Translation initiation factor 1A from Methanopyrus kandleri is an archaeal protein that helps the ribosome begin protein synthesis. The site addressed here was rich in lysine and arginine, with exposed tryptophans and aliphatic side chains among them.

Target sequence: MGKRIDDETLKKIRLPKEGEIFGVVEKMLGNDRVQVRCVDGKTRVARIPGKMRKRVWIREGDVVLVKPWEFQPERADVTWRYTRVQVDWLKRKGKLDERVTKLLEEIIPGA

The starting design was an 80-residue, three-helix minibinder: SLKMEAYEEGKQFVENFAEIIRNDPEYKEFLQALLAEYKEKAEELKAAKEKDDSEEVQFNYYQSLSAIDQTLIELIKLEQ

Predicted starting complex, target first:
């Protein structure tokens, strides 16, 4: 039974591209918009693009990637959504950005 | 069709994730957690579908059912 996780295996899980940052969905705002608390400490209104909306069901507490708009950085587009098990696995393997862990604890109180 | 696309995507997602975590000492536990997550999601989507039978709700519902099935298949493989 192997215990090893290599870098090529980790690359199969979506990582942030240039301009993308992690965030946690705080609220559903309607009209394909979500309020996202991001790892840089800012809260943004992010749009869920039409292609993504049809294939991905986003809910409060989901960890997402967003891309802030260049000239209105308080707004963003959602570019990816992680499942809770993916996040838990990354966390246990020490591969999850610690700022995401902190946000999750703040948004999902230690209940 | 929409159902066929959703089913294939759910199957593919679980197969890919299982391959990524296959050598993890907690592999079985993560599969069980994935099963529980998709069961919860399927219940929420079934309720949503009764109120709004849009393509996006349908797609995600059938994808979730497929993910449940494929996760069960991966768990059964562990019993062999």
């Amino acid at each position: 039974m192997g215990k090893r996780i290599d870098d090529e295996t980790l690359k199969k899980i979506r990582l942030p591209k240039e301009g993308e940052i992690f965030g946690v969905v705080e609220k559903m705002l309607g009209n394909d918009r979500v309020q996202v608390r991001c790892v840089d400490g800012k809260t943004r209104v992010a749009r869920i693009p039409g292609k993504m909306r049809k294939r991905v069901w986003i809910r409060e507490g989901d960890v997402v990637l967003v891309k802030p708009w260049e000239f209105q950085p308080e707004r963003a587009d959602v570019t990816w959504r992680y499942t809770r098990v993916q996040v838990d696995w990354l966390k246990r393997k020490g591969k999850l950005d610690e700022r995401v862990t902190k946000l999750l604890e703040e948004i999902i109180p230690g209940a | 069709s929409l159902k066929m696309e959703a089913y294939e995507e759910g199957k593919q997602f679980v197969e890919n994730f299982a391959e990524i975590i296959r050598n993890d000492p907690e592999y079985k536990e993560f599969l069980q957690a994935l099963l529980a997550e998709y069961k919860e999601k399927a219940e929420e989507l079934k309720a949503a579908k009764e109120k709004d039978d849009s393509e996006e709700v349908q797609f995600n519902y059938y994808q979730s059912l497929s993910a449940i099935d494929q996760t069960l298949i991966e768990l059964i493989k562990l019993e062999q």

Its F17, I20, I21, F30 and L34 covered a hydrophobic patch around target V85 and W89, while its L45 and N60 met target W57. Acidic binder residues paired with target K12, R53, R55, R92 and K93. All structures and effects on binding described here came from computation rather than experiment. Each design was made from, and compared with, the best one so far, termed the incumbent.

## Design 1: L45A+F59Y+N60D

L45A+F59Y+N60D probably weakened the modelled interaction and was not retained. Alanine no longer reached target W57, and aspartate kept the hydrogen bond to that residue's backbone but lost packing against target V56. Tyrosine added contact with target K54. Reduced packing may have outweighed this addition, although the mutations were not separated.

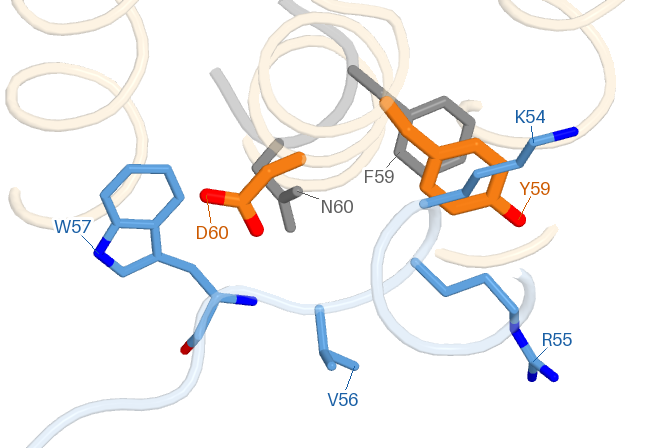
N60D and F59Y beside target K54, R55, V56 and W57, with old side chains in gray, new ones in orange and target residues in blue. Dashes in these pictures mark polar contacts in a single prediction; the text follows the consensus of the predictions, so the two can differ.

## Design 2: I20Y

I20Y left predicted binding essentially unchanged and was not kept. Like isoleucine, tyrosine lay against target T9, I13 and W89, but it exchanged target K12 for I5. The larger side chain apparently redistributed the first helix's contacts without improving them.

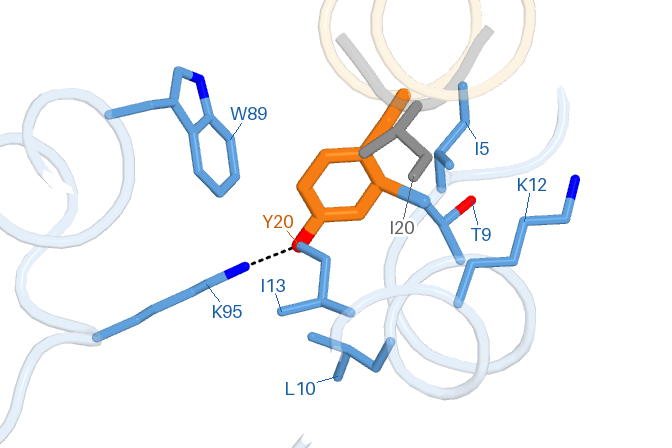
I20Y among target I5, T9, K12, I13 and W89.

## Design 3: N23H

The prediction was similarly indifferent to N23H, and the incumbent stood. Asparagine had no stable partner, and histidine only grazed target R4, suggesting that this first-helix position was peripheral.

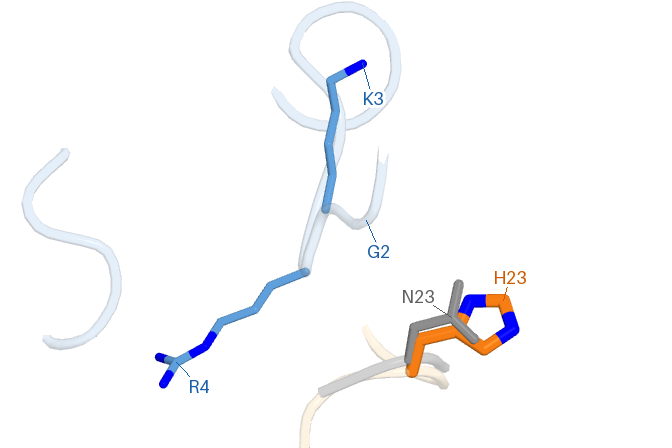
N23H near target G2, K3 and R4.

## Design 4: I21W

I21W brought no clear predicted gain or loss and was set aside. Isoleucine had contacted only target W89, whereas the indole also reached target I5, I13, L90 and K93. However, the binder shifted, and its E9 lost a salt bridge to target R55 while its F17 left target V85. These losses may have cancelled the extra packing.

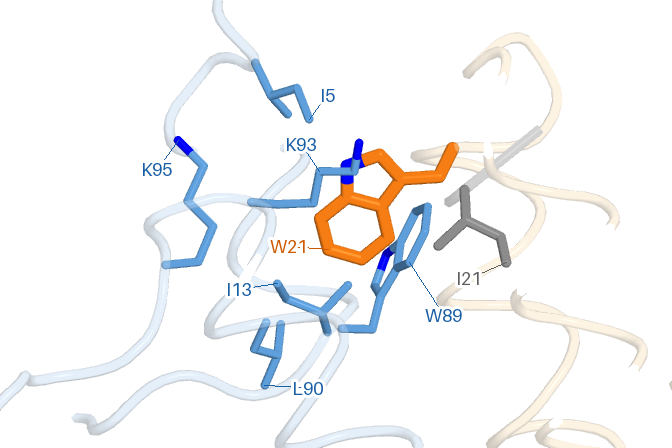
I21W among target I5, I13, W89, L90 and K93.

## Design 5: E44Y

The modelled interaction became weaker with E44Y, which was discarded. On the second helix, tyrosine turned a marginal contact with target W57 into packing and hydrogen-bonded to target R59. These local changes did not explain the result, but salt bridges to target R55 and K12 disappeared elsewhere, and removing an acid may have been costly on so basic a surface.

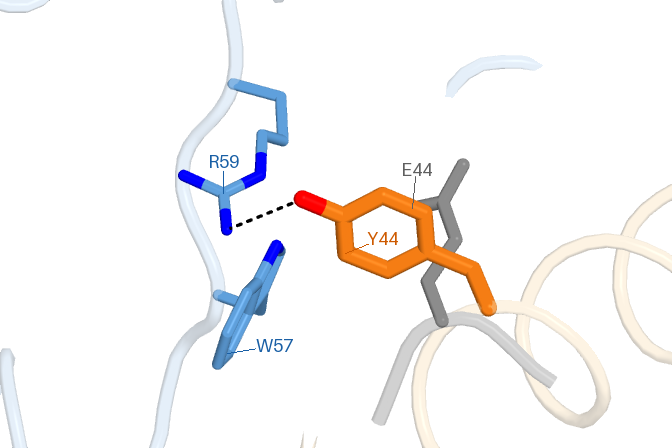
E44Y beside target W57 and R59.

## Design 6: A33M

A33M was neutral in the model and was not carried forward. Alanine on the second helix had skimmed target V85, while methionine rested against target D88, a charged partner that presumably offered little hydrophobic burial.

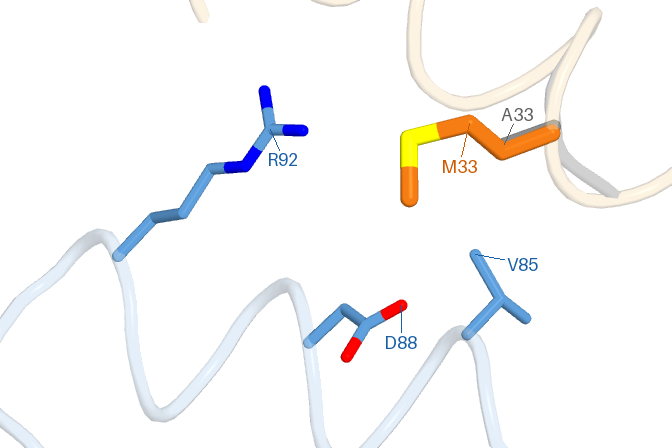
A33M near target V85, D88 and R92.

## Design 7: K41M

K41M produced a predicted gain and became the incumbent. Lysine on the second helix had placed a positive charge near target R81. Methionine removed that charge and settled against target W57, and binder N60 and Q63 gained hydrogen bonds to the target backbone at V56 and R55, respectively. Relief of repulsion and new packing plausibly both contributed.

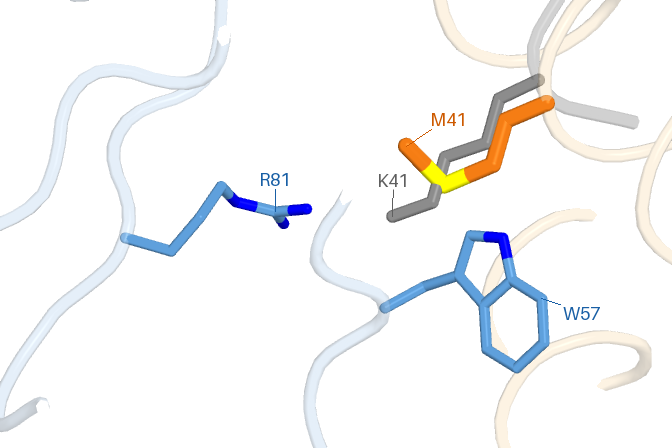
K41M with target W57 and R81.

## Design 8: F30Y

A predicted loss followed F30Y, so the K41M design remained the incumbent. Phenylalanine on the second helix had fitted against target V85, D88, W89 and R92. With tyrosine, the binder could not be placed reliably, so a poorly accommodated hydroxyl remained only a conjecture.

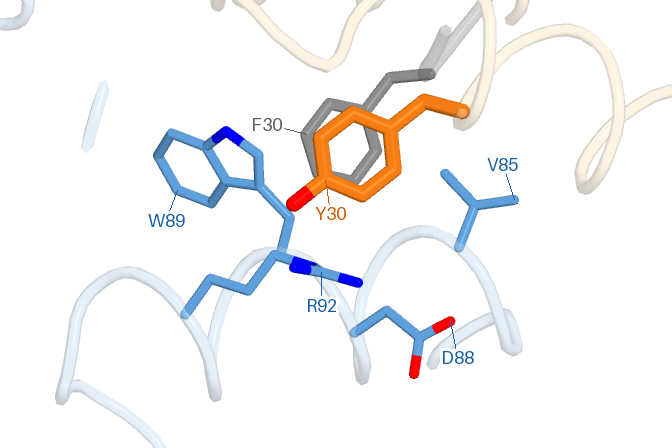
F30Y with target V85, D88, W89 and R92.

## Design 9: I20E+I21L+F30Y

I20E+I21L+F30Y also weakened the modelled interaction and was dropped. Glutamate gave up packing against target K12, I13 and W89 for contact with target T9 and a salt bridge to target K95. Leucine still met target W89, while tyrosine lost target D88 and R92. F30Y had been unfavorable alone, leaving the contribution of the other mutations uncertain.

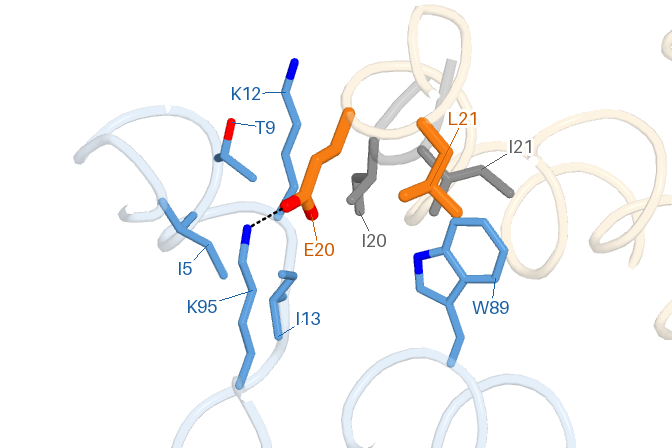
I20E and I21L near target T9, K12, I13, W89 and K95.

## Design 10: E37Q

With E37Q, predicted binding weakened, and the incumbent was retained. The second-helix glutamate had hydrogen-bonded to the backbone of target R84 and V85, whereas glutamine kept only the bond to V85. A carboxylate can accept hydrogen bonds through both oxygens, which probably suited the exposed backbone amides at the start of this target helix.

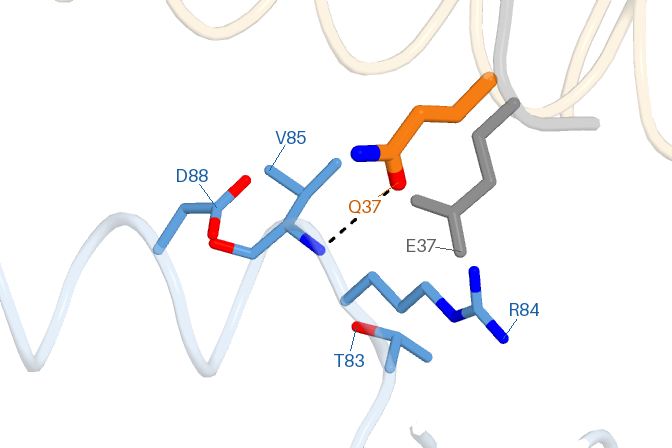
E37Q beside target T83, R84, V85 and D88.

## Design 11: F13Q+F30I+L72K

F13Q+F30I+L72K gave a large predicted gain and became the incumbent, with K41M retained. Binder loop residue 13 left target T83 and Q86 and only brushed target I13 and R14. Isoleucine at position 30 made light contacts where phenylalanine had packed, and position 72 on the third helix had no persistent partner before or after.

The binder adopted a shifted pose, bringing its Q12 against target K17 and its V14 against target K12 and R14. Removing two bulky rings may have permitted this arrangement, but no single mutation could be credited.

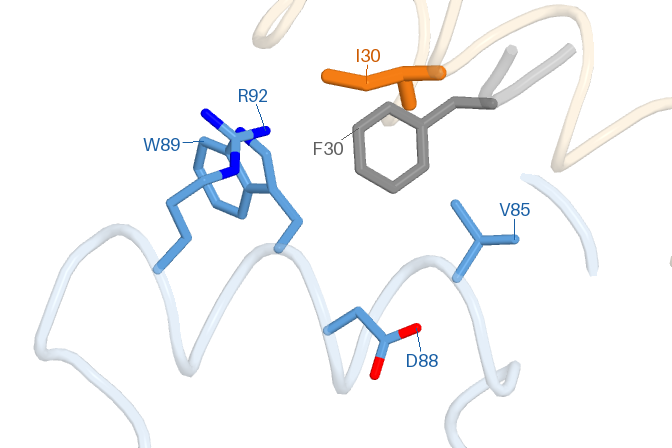
F30I with target V85, D88, W89 and R92.

## Design 12: F59Y

F59Y made no appreciable difference to the modelled interaction and was not adopted. The third-helix ring kept its contact with target K54 and added target R55, while polar contacts with target R84 and K11 were lost elsewhere. Either aromatic residue seemed adequate beside these long basic side chains.

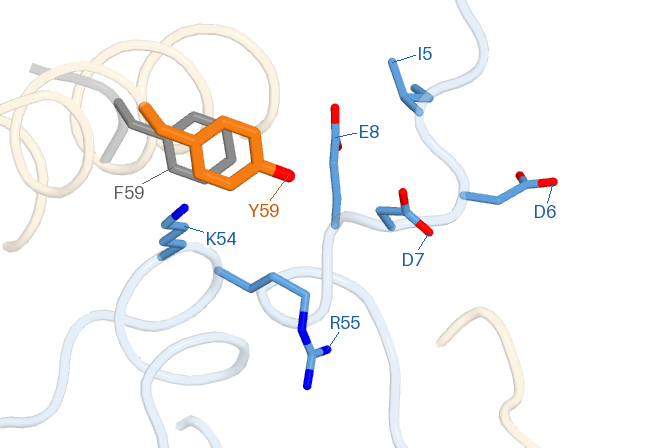
F59Y with target K54, R55 and the segment from I5 to E8.

## Design 13: F17W

The modelled interaction grew stronger with F17W, which joined the incumbent. Tryptophan preserved the main-chain hydrogen bond to target K11 and the packing against target I13, Q86 and W89, and extended to target K12 and V85. Neighboring binder A18 gained its own main-chain bond to target K11. The larger ring appeared to help the first helix bridge two parts of the target.

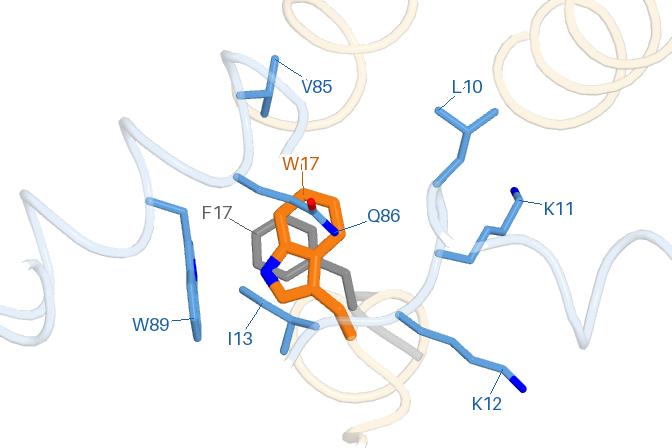
F17W among target K11, K12, I13, V85, Q86 and W89.

## Design 14: A48L

A48L led to a predicted loss and was rejected. Alanine on the second helix had sat against target W57, but leucine lost this contact and scarcely reached target V56 and R59. The pose moved, and binder A18 lost its bond to target K11, suggesting that there was too little room for leucine.

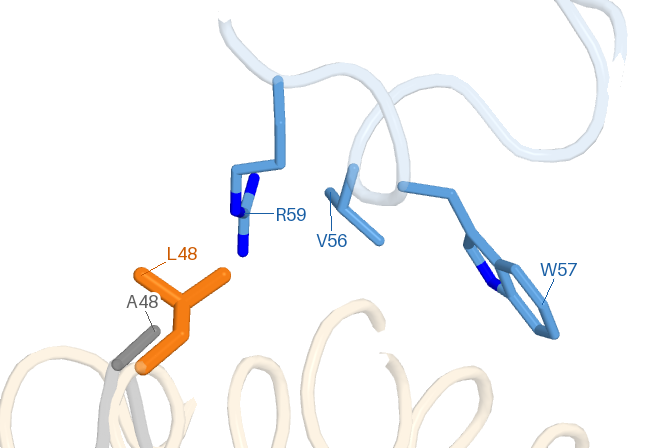
A48L near target V56, W57 and R59.

## Design 15: E56Q

Predicted binding held steady with E56Q, leaving the incumbent in place. The third-helix salt bridge to target R53 gave way to hydrogen bonds with that arginine's side chain and backbone, which apparently compensated for the missing charge.

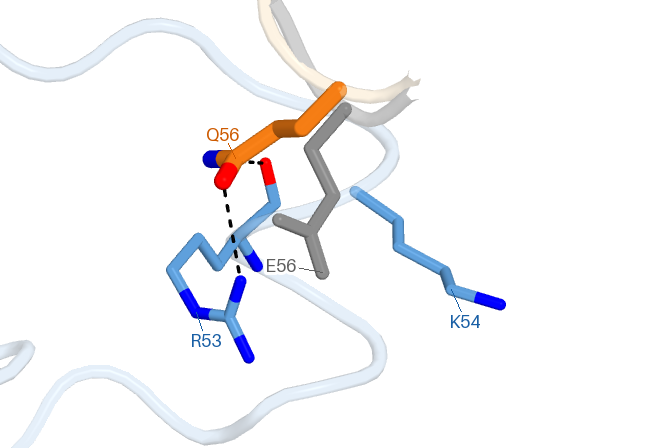
E56Q beside target R53 and K54.

## Design 16: Q13F+W17F+E26D

Q13F+W17F+E26D made the modelled interaction far weaker and was discarded. Aspartate preserved the salt bridge to target R92, while binder F13 returned to target T83 and binder F17 lacked tryptophan's contact with target K12 and W89. The pose shifted, separating binder V14 from target K12 and R14 and breaking the main-chain bond between binder E15 and target I13. The two reversions were the likelier causes, although their shares were unresolved.

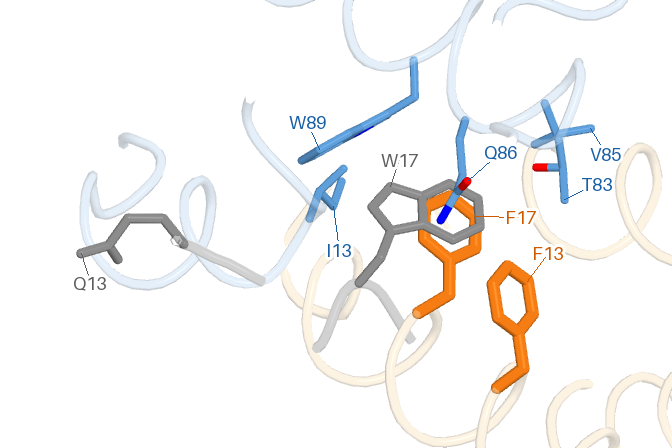
W17F and Q13F with target I13, T83, V85, Q86 and W89, the old binder superimposed on the new pose.

## Design 17: W17S

W17S caused a large predicted loss and was not kept. No dependable pose emerged, but serine was presumably too small and polar to replace an indole spanning target K12, I13, V85, Q86 and W89.

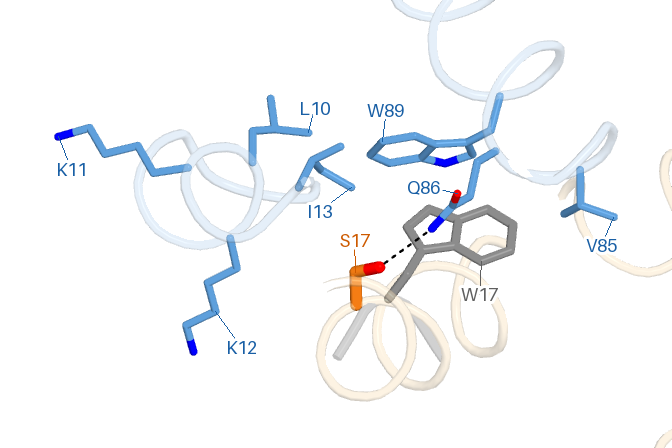
W17S with target K11, K12, I13, V85, Q86 and W89.

## The resulting interface

Design 13 was the best overall, carrying F13Q+F17W+F30I+K41M+L72K, with a confidently modelled interface and a large predicted gain over the start.

Final sequence: SLKMEAYEEGKQQVENWAEIIRNDPEYKEILQALLAEYKEMAEELKAAKEKDDSEEVQFNYYQSLSAIDQTKIELIKLEQ

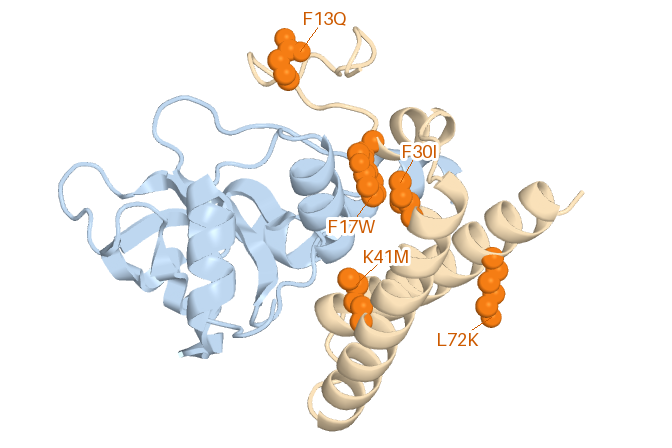
The final complex, with the target in pale blue, the binder in pale orange and side chains that differ from the start as orange spheres.

The predictions favored a large aromatic residue at binder position 17, with tryptophan ahead of phenylalanine, and hydrophobic residues at 20, 21 and 34 covering target W89 and V85. In the preferred pose, reached with Q13, I30 and K72 together, binder residues 15, 17 and 18 made main-chain bonds to target I13 and K11. Binder L45, a small A48 and N60 held a second patch around target W57.

The models also favored glutamate at binder position 37 against the backbone of target R84 and V85, and methionine over lysine at 41, where it finally lay against target L10. Binder acids at 24, 26, 40 and 44 complemented the basic surface, whereas position 56 accepted an amide. The changes to avoid, according to the predictions, were a small polar residue at 17, tyrosine at 30 or 44, glutamine at 37, leucine at 48, and probably the joint return of phenylalanine at 13 and 17.